# Mutating a nanobody against a Jiangellaceae DUF600 protein

The target is a DUF600 domain-containing protein from Jiangellaceae: MSIPDQATLDAVGWAMIDAAGDDWRRLTLDVTAAGAEIEAGLAIERTGGDVDTGTELGLDLLDAVEDLRTSMARPGLGAWYLATITVTADRRVQGSFDFENPPWGGIHDGTPESGDADPEDLLEDHRMFPRDDAHLPAWHPARANGSHTIESDERDRRRS

The starting nanobody, numbered sequentially rather than by an antibody scheme: QLQLQESGPGLVKPSETLSLTCTVSGGSVERFGFHWGWIRQPPGKGLEWIGHINFIGITFYNPSLENRVTISVDTSKNQFSLKLSSVTAADTAVYYCARFRGFGFKPDDVNVRGQGTLVTVSS

Structure prediction before any mutation:
């Protein structure tokens, strides 16, 4: 399991605080990502107990999230697909990261029960952040074509 | 196939607590990246988001419900629940449990929902 650099995680936390403004007691950012696609939602718990969920996320926050994701990628292990990042009133920033479950709740297949992930985004993610076969999840679309990392798969799977 | 089924009393007295449980089958309430929660439809009105909870227990509630809402998860039973305190006749509605797609907080962002259960608040 990759452990984030605290300074990079804190940068996300500071961007969340900037988006929240002056009145908050707990901030929660849920993130789903594959390849170049990142989607996030910010929940701002106000000191009075109300929760605001409609805040527009600026490019600074999304850039900080992208930097965090990239910094946590490891050769052969890939990058996480899902994260939850919290900021508490004492300004501590904590993160929970998932490398194994699918982004957007699963691969889109046209049914109402499916997730919304575009398989092409996951294939791009595998090109950007290659995974060894042992770390490629069973649901991953790359497994439909041979279950190898993209770099290794190109060299090994070329049908010469 | 993922299925959600509401259960609980259909009649609740004013000032009491409405309590509902959603049983999830064909999937897991612990599935990362999903929010589980509740919407309702009062008679003759549109759908209203009540709240939801993510897999690590962070809750998001409709501010208009004045902190009367509690949503919780029982992972051992693969269930999640709603408690709505201090009910009035205005809380009479069809209640649906739901899985919310992406990071939406509106009824239109519901990915899968149950069949609904009518709860009537009456003396």
């Amino acid at each position: 399991m990759s452990i984030p650099d605290q300074a990079t995680l804190d940068a996300v936390g500071w961007a969340m605080i900037d988006a929240a403004g002056d009145d908050w007691r707990r901030l929660t950012l849920d993130v789903t990502a594959a390849g170049a696609e990142i989607e996030a939602g910010l929940a701002i718990e106000r000191t009075g107990g109300d929760v605001d969920t409609g805040t527009e996320l600026g490019l600074d926050l999304l850039d900080a999230v992208e930097d965090l994701r990239t910094s946590m990628a490891r050769p052969g292990l890939g990058a996480w697909y899902l994260a939850t990042i919290t900021v508490t009133a004492d300004r501590r920033v904590q993160g929970s990261f998932d490398f194994e479950n699918p982004p957007w709740g699963g691969i889109h297949d046209g049914t109402p029960e499916s997730g919304d992930a575009d398989p092409e985004d996951l294939l791009e993610d595998h090109r950007m952040f290659p995974r060894d076969d042992a770390h490629l999840p069973a649901w991953h679309p790359a497994r439909a074509n041979g279950s190898h990392t993209i770099e290794s798969d190109e060299r090994d799977r070329r049908r010469s | 196939q993922l299925q959600l089924q509401e259960s609980g009393p259909g009649l609740v007295k004013p000032s009491e607590t409405l309590s509902l449980t959603c049983t999830v089958s064909g999937g897991s309430v612990e599935r990362f990246g999903f929010h589980w929660g509740w919407i309702r439809q009062p008679p003759g009105k549109g759908l209203e988001w009540i709240g939801h909870i993510n897999f690590i227990g962070i809750t998001f509630y409709n501010p208009s419900l004045e902190n009367r809402v509690t949503i919780s998860v029982d992972t051992s039973k693969n269930q999640f629940s709603l408690k709505l305190s201090s009910v009035t006749a205005a809380d009479t509605a069809v209640y649906y449990c739901a899985r919310f797609r992406g990071f939406g907080f509106k009824p239109d962002d519901v990915n899968v929902r149950g069949q609904g259960t009518l709860v009537t608040v009456s003396s």

None of these binders has been made or assayed, so all structures and outcomes are predictions.

## Variant 1: F55→H

The first mutation replaces F55 in the binder's CDR2 with histidine. The starting design cannot be placed reliably on the target, so F55 has no contacts to describe.

The change is computed to be favorable, and this variant becomes the current lead. H55 rests against target T84, on a strand. A smaller, more polar ring probably suits the threonine's surroundings better than phenylalanine does.

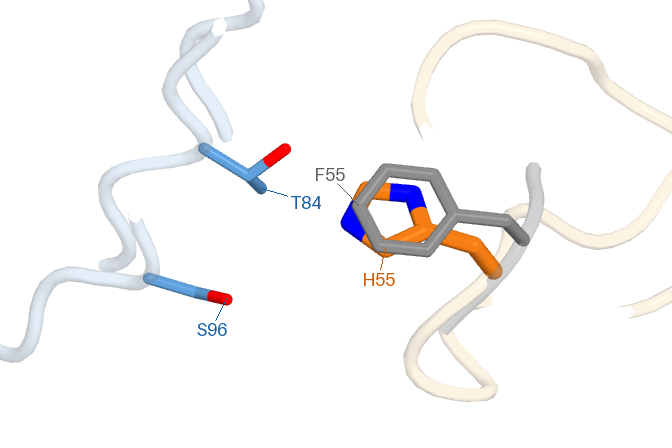
Binder F55→H near target T84 and S96, with the old side chain gray, the new one orange and target residues blue. In every panel, a dashed line is a polar contact in that particular model; the text counts only contacts that most of the models share.

## Variant 2: F34→R and G104→I

In the current lead, F34 in CDR1 lies against target G105, while G104 in CDR3 has no consistent partner. They become arginine and isoleucine, respectively.

By the score, the pair is far inferior and is dropped. The binder no longer has a well-defined position. Losing a flat ring against the target's glycine could be responsible, as could restricting CDR3 with a branched residue, but the effects cannot be separated.

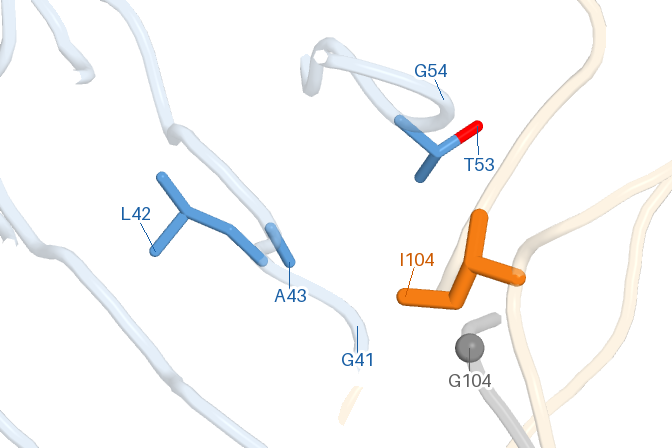
Binder G104→I, with target G41, L42, A43, T53 and G54.

## Variant 3: F60→Y and F103→Y

Two binder phenylalanines each gain a hydroxyl. F60 in CDR2 contacts target A43 and V51, and F103 in CDR3 contacts target D30, V31 and T32.

The result is computed to be about neutral, so the current lead stays. Y60 keeps only target A43. Y103 meets target T32 and W104 and hydrogen-bonds to D116, but leaves D30 and V31. The new bond may simply offset the lost packing.

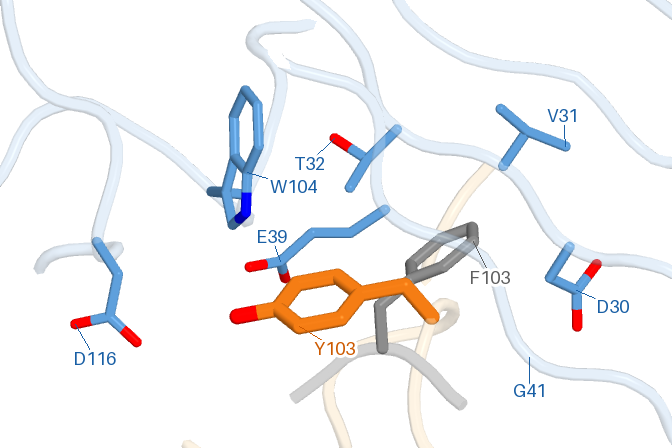
Binder F103→Y, with target residues including D30, V31, T32, W104 and D116.

## Variant 4: R31→L

Leucine replaces R31 in CDR1, which only grazes the target's loop residues N101, P102 and G105.

This mutation is computed to be unfavorable, and R31 is retained. The modelled placement becomes uncertain, which such light contacts do not readily explain. One possibility is that the positive charge helps at a distance, since the target is rich in acidic residues.

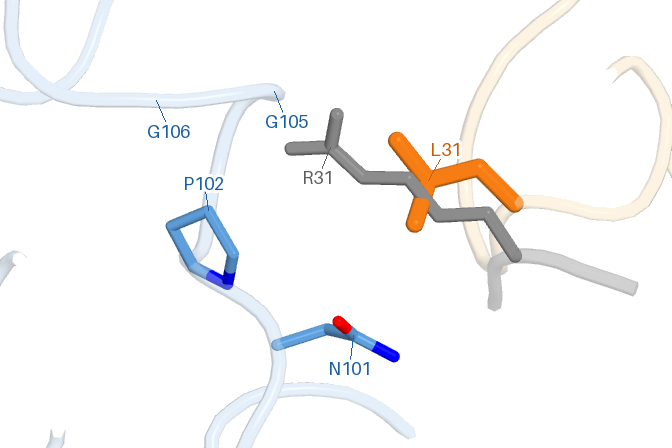
Binder R31→L beside target N101, P102, G105 and G106.

## Variant 5: I56→Y

I56 in CDR2 shares target T84 with its neighbor H55. Here it becomes tyrosine.

The variant is inferior by the score and is set aside. No dependable binding arrangement emerges, so there are no new contacts to interpret. A long, rigid aromatic side chain may fit poorly where the compact isoleucine meets the strand.

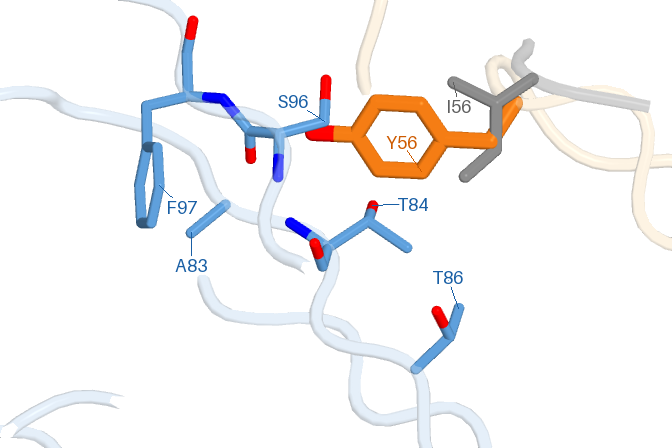
Binder I56→Y, overlaid on the current lead's pose, with target A83, T84, T86, S96 and F97.

## Variant 6: G102→L and F103→L

Adjacent CDR3 residues both become leucine. G102 makes no persistent contact, while F103 lies across target D30, V31 and T32.

Together they are computed to be highly favorable, and both enter the current lead. L102 now sits against target D30, and L103 touches D30 along with E39 and A40. Two medium-sized nonpolar side chains may cover these strands better than a glycine and one large ring. Neither mutation can be credited alone.

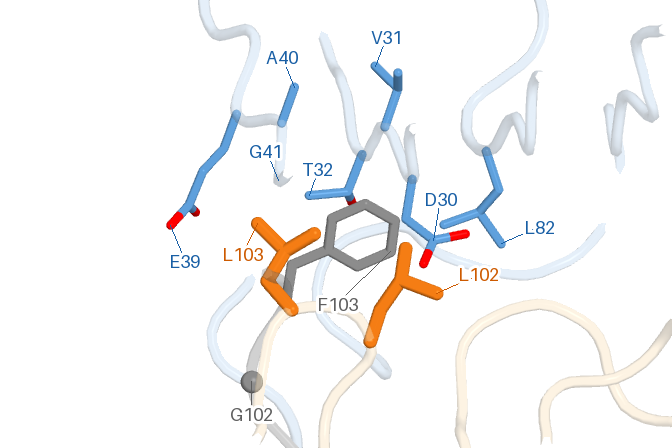
Binder G102→L and F103→L, with target residues including D30, V31, T32, E39 and A40.

## Variant 7: H55→W

The CDR2 histidine resting on target T84 is enlarged to tryptophan.

The outcome is far inferior by the score, so H55 stays. W55 contacts target D30, and the binder shifts. Binder R31 gains a hydrogen bond to the backbone of target G105, and binder N54 gains one to target D30. Meanwhile, binder F32 leaves target A83, S96 and F97 and picks up N101.

The bulky ring seems to force a move that costs more in packing than the new bonds return. Histidine now outperforms two larger, more hydrophobic rings here.

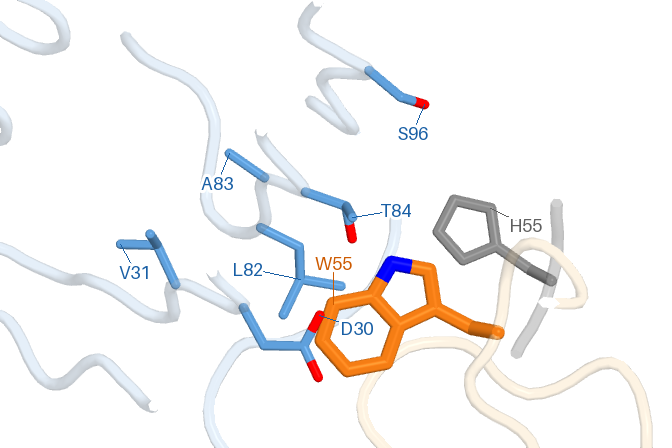
Binder H55→W among target D30, V31, L82, A83, T84 and S96.

## Variant 8: R99→H and F105→R

Both mutations fall in CDR3. R99, which brushes target E113, becomes histidine, and F105, which leans on target T53, becomes arginine.

This combination is computed to be strongly unfavorable and is not kept. The complex has no reliable geometry. Weakening a positive charge near a glutamate and replacing an aromatic contact with a charged group are both plausible causes.

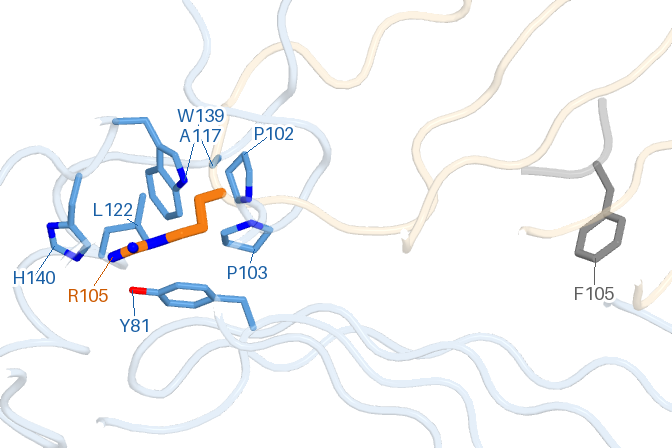
Binder F105→R, superimposed on the current lead's pose, with target residues including Y81, P102, P103 and W139.

## Variant 9: N54→L

N54 in CDR2 makes only glancing contact with target T28 and T84. Leucine exchanges its amide for a nonpolar group of similar shape.

By the score, leucine is inferior, and the current lead is unchanged. L54 skims target T28, D30 and T84. The backbone of binder T59 gains a hydrogen bond to target R26, but binder H55 loses target T84. Leucine may disturb this polar patch without packing closely enough to compensate.

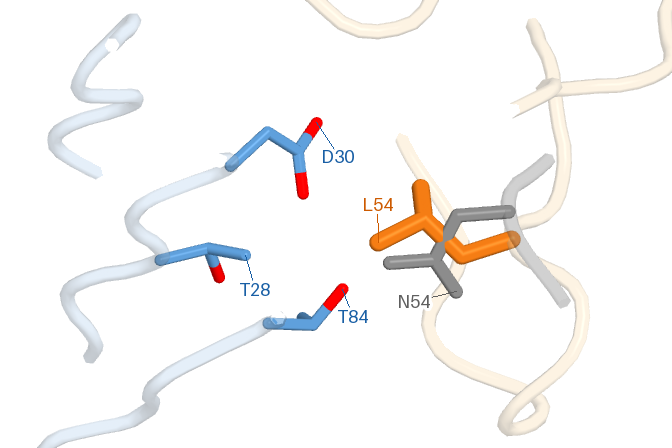
Binder N54→L with target T28, D30 and T84.

## Variant 10: H35→K

H35 in CDR1 hydrogen-bonds to target D30. Lysine puts a longer, positively charged side chain in its place.

The substitution is superior by the score and joins the current lead. K35 forms a salt bridge with target D30, the likely source of the gain, since histidine is mostly uncharged at neutral pH.

CDR2 adjusts too. H55 trades its contact with target T84 for a hydrogen bond to S96. At target R26, packing by binder I58 gives way to a hydrogen bond with the backbone of binder T59.

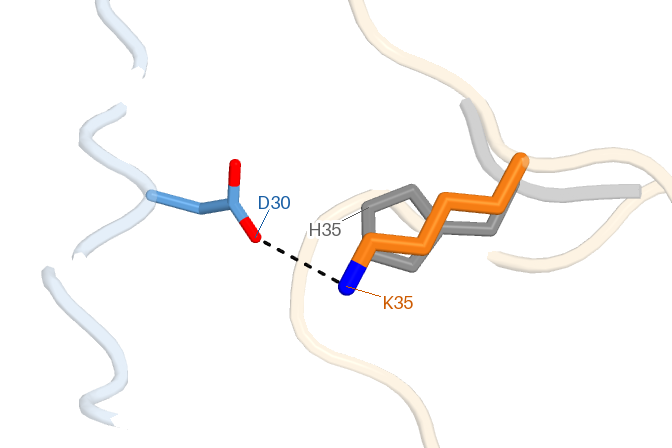
Binder H35→K beside target D30.

## Variant 11: G33→W and L102→V

G33 in CDR1, just within reach of target L82, becomes tryptophan. L102 in CDR3, which contacts target D30, shortens to valine.

The pair is computed to be very unfavorable, and neither is carried forward. W33 settles against target L82, while V102 has no stable contact. Binder I56 picks up target T84, and binder N111 hydrogen-bonds to the backbone of target P112.

However, binder F32 loses target A83, S96 and F97, as it does with H55→W. Tryptophan may displace its neighbor, though the shorter valine could also contribute.

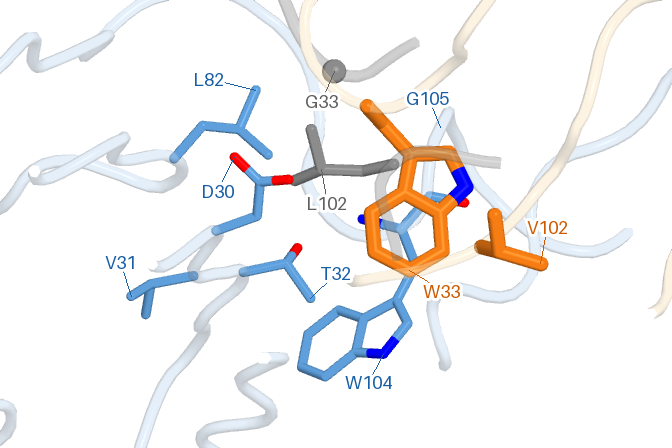
Binder G33→W and L102→V, with target D30, V31, T32, L82, W104 and G105.

## Variant 12: F32→L

F32 in CDR1 nestles among target L82, A83, S96, F97 and D98. Leucine keeps the position hydrophobic but removes the ring.

This variant is inferior by the score, so F32 remains. L32 holds only target D98, although binder R31 gains a contact with target P102. Hydrophobicity alone appears insufficient, and the ring's broad face is probably what spans both strands.

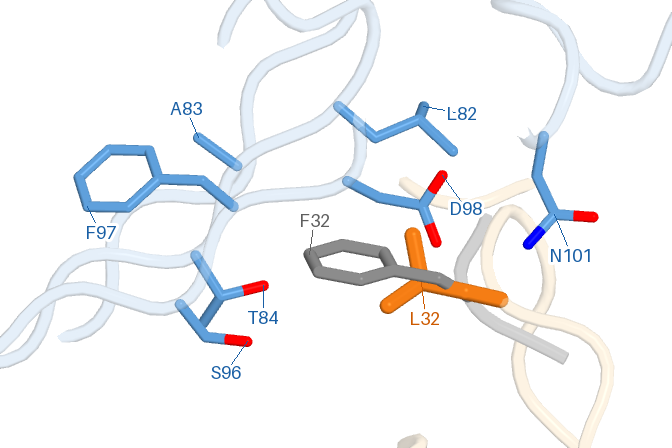
Binder F32→L, with target residues including L82, A83, S96, F97 and D98.

## Variant 13: F32→G

Glycine removes the same binder side chain entirely from its site on target L82, A83 and S96 through D98.

The removal is computed to be unfavorable and is not adopted. G32 has only faint contact with target L82, D98 and N101. Binder I56 gains target T84, but binder H55 loses its hydrogen bond to target S96. The ring may both fill this site and help hold CDR2 in position.

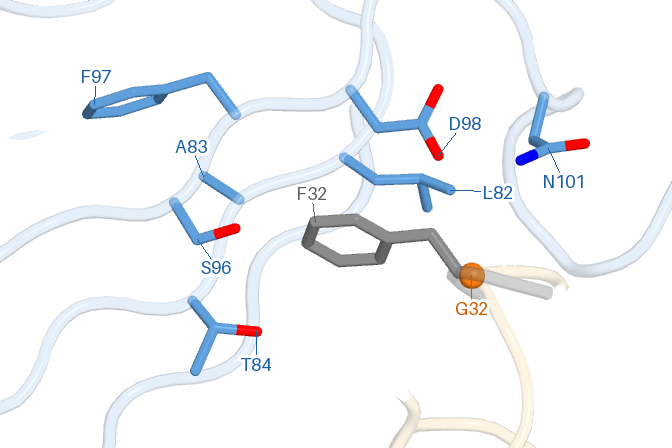
Binder F32→G, with target residues including L82, T84, S96, D98 and N101.

## Variant 14: E30→N and F105→Y

E30 in CDR1, which has no regular target partner, becomes asparagine. F105 in CDR3, which rests on target T53, becomes tyrosine.

By the score, the variant is roughly level with the current lead, which is kept. N30 also finds no steady partner, while Y105 retains target T53 and adds A43. Both mutations seem tolerated, perhaps because the ring survives, although opposing effects could be cancelling.

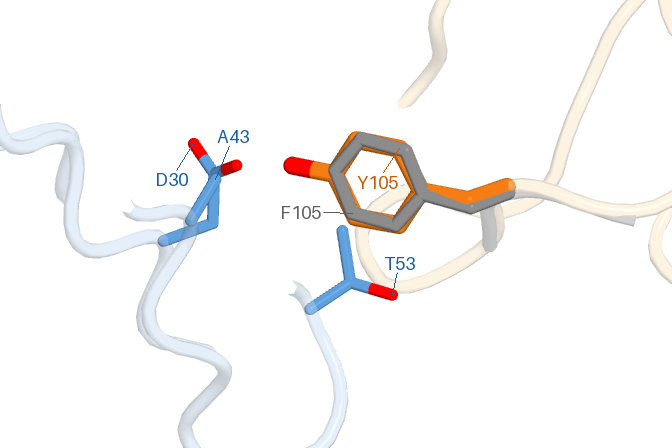
Binder F105→Y with target D30, A43 and T53.

## Variant 15: L102→K

L102 in CDR3 lies against target D30. Lysine brings a positive charge to this position beside the aspartate.

The mutation is computed to be strongly unfavorable, and leucine stays. K102 only grazes target D30 and L82, forming no salt bridge. Binder H55 loses its bond to target S96, and binder F60 loses target T28.

Binder K35 already pairs with that aspartate, so a second lysine may add repulsion and a desolvation cost while giving up useful packing.

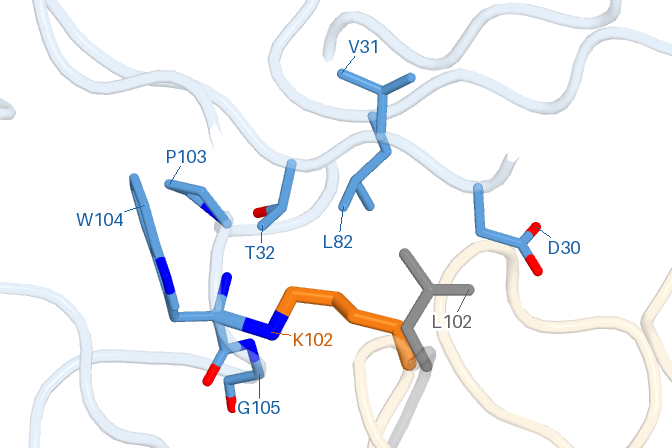
Binder L102→K, with target residues including D30, V31, T32 and L82.

## Variant 16: L102→F

The same CDR3 leucine, in contact with target D30, now becomes phenylalanine.

The effect is computed to be essentially neutral, and the current lead keeps L102. F102 touches target D30, V31 and L82, but the wider contact brings no clear advantage. This position seems to accept either an aliphatic or an aromatic hydrophobe that reaches the strand.

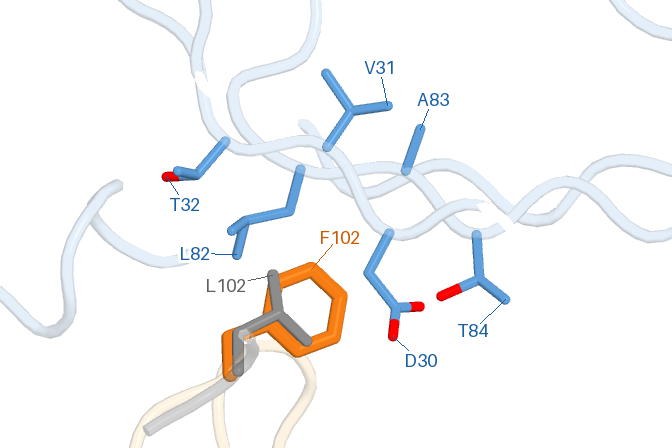
Binder L102→F, with target residues including D30, V31 and L82.

## Variant 17: F32→K

Binder F32 contacts the acidic target D98 as well as L82, A83, S96 and F97. This variant places lysine there.

Lysine is inferior by the score and is not retained. K32 forms a salt bridge with target D98 and touches N101, but gives up the rest of the ring's contacts. Binder H55 also loses its bond to target S96. As with leucine and glycine, lost aromatic packing is the likely cost, and the charge pair apparently cannot cover it.

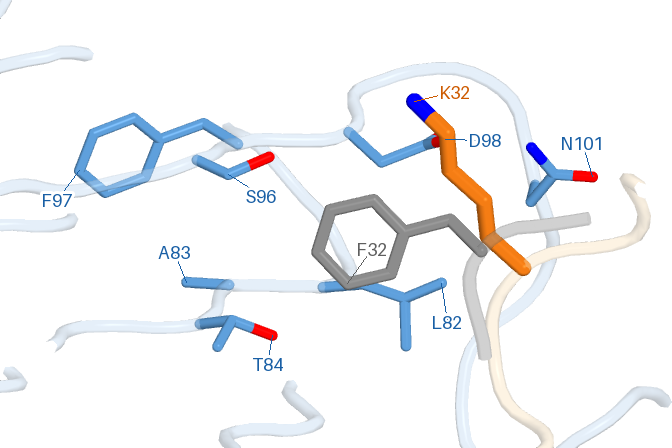
Binder F32→K, with target residues including L82, S96, F97, D98 and N101.

## The final design and what the target wants

The best design overall is variant 10, which carries H35→K, F55→H, G102→L and F103→L. It is far superior to the start by the score, and its interface is predicted with confidence.

Its sequence: QLQLQESGPGLVKPSETLSLTCTVSGGSVERFGFKWGWIRQPPGKGLEWIGHINHIGITFYNPSLENRVTISVDTSKNQFSLKLSSVTAADTAVYYCARFRLLGFKPDDVNVRGQGTLVTVSS

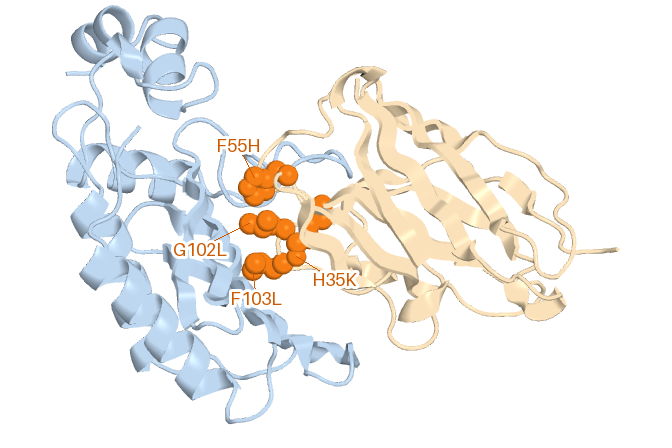
The final complex, with the target pale blue, the binder pale orange and side chains that differ from the start as orange spheres.

In CDR1, the predictions favor phenylalanine at 32, spanning the target strands around L82 and F97, and lysine at 35, paired with target D30. In CDR2, they favor histidine at 55, which hydrogen-bonds to target S96. The T59 backbone bonds to target R26, and binder F60 covers target T28, A43 and V51.

In CDR3, they favor nonpolar side chains around target D30: leucine or phenylalanine at 102, alongside leucine at 103. Binder F105 rests on target T53. The target's loops are also engaged, with G105 met by binder F34, E113 by binder R99, N111 and V112, and D116 by a salt bridge from binder R101. None of these supporting positions is tested alone.

The predictions argue against replacing binder F32, putting larger rings at 55 or tyrosine at 56, placing lysine at 102, or changing R31 or N54 to leucine. The pairs F34→R with G104→I, R99→H with F105→R, and G33→W with L102→V are also disfavored, without a clear culprit in each. On this acidic target, added positive charge is predicted to help where it turns an existing hydrogen bond into a salt bridge, and to hurt where it replaces hydrophobic packing.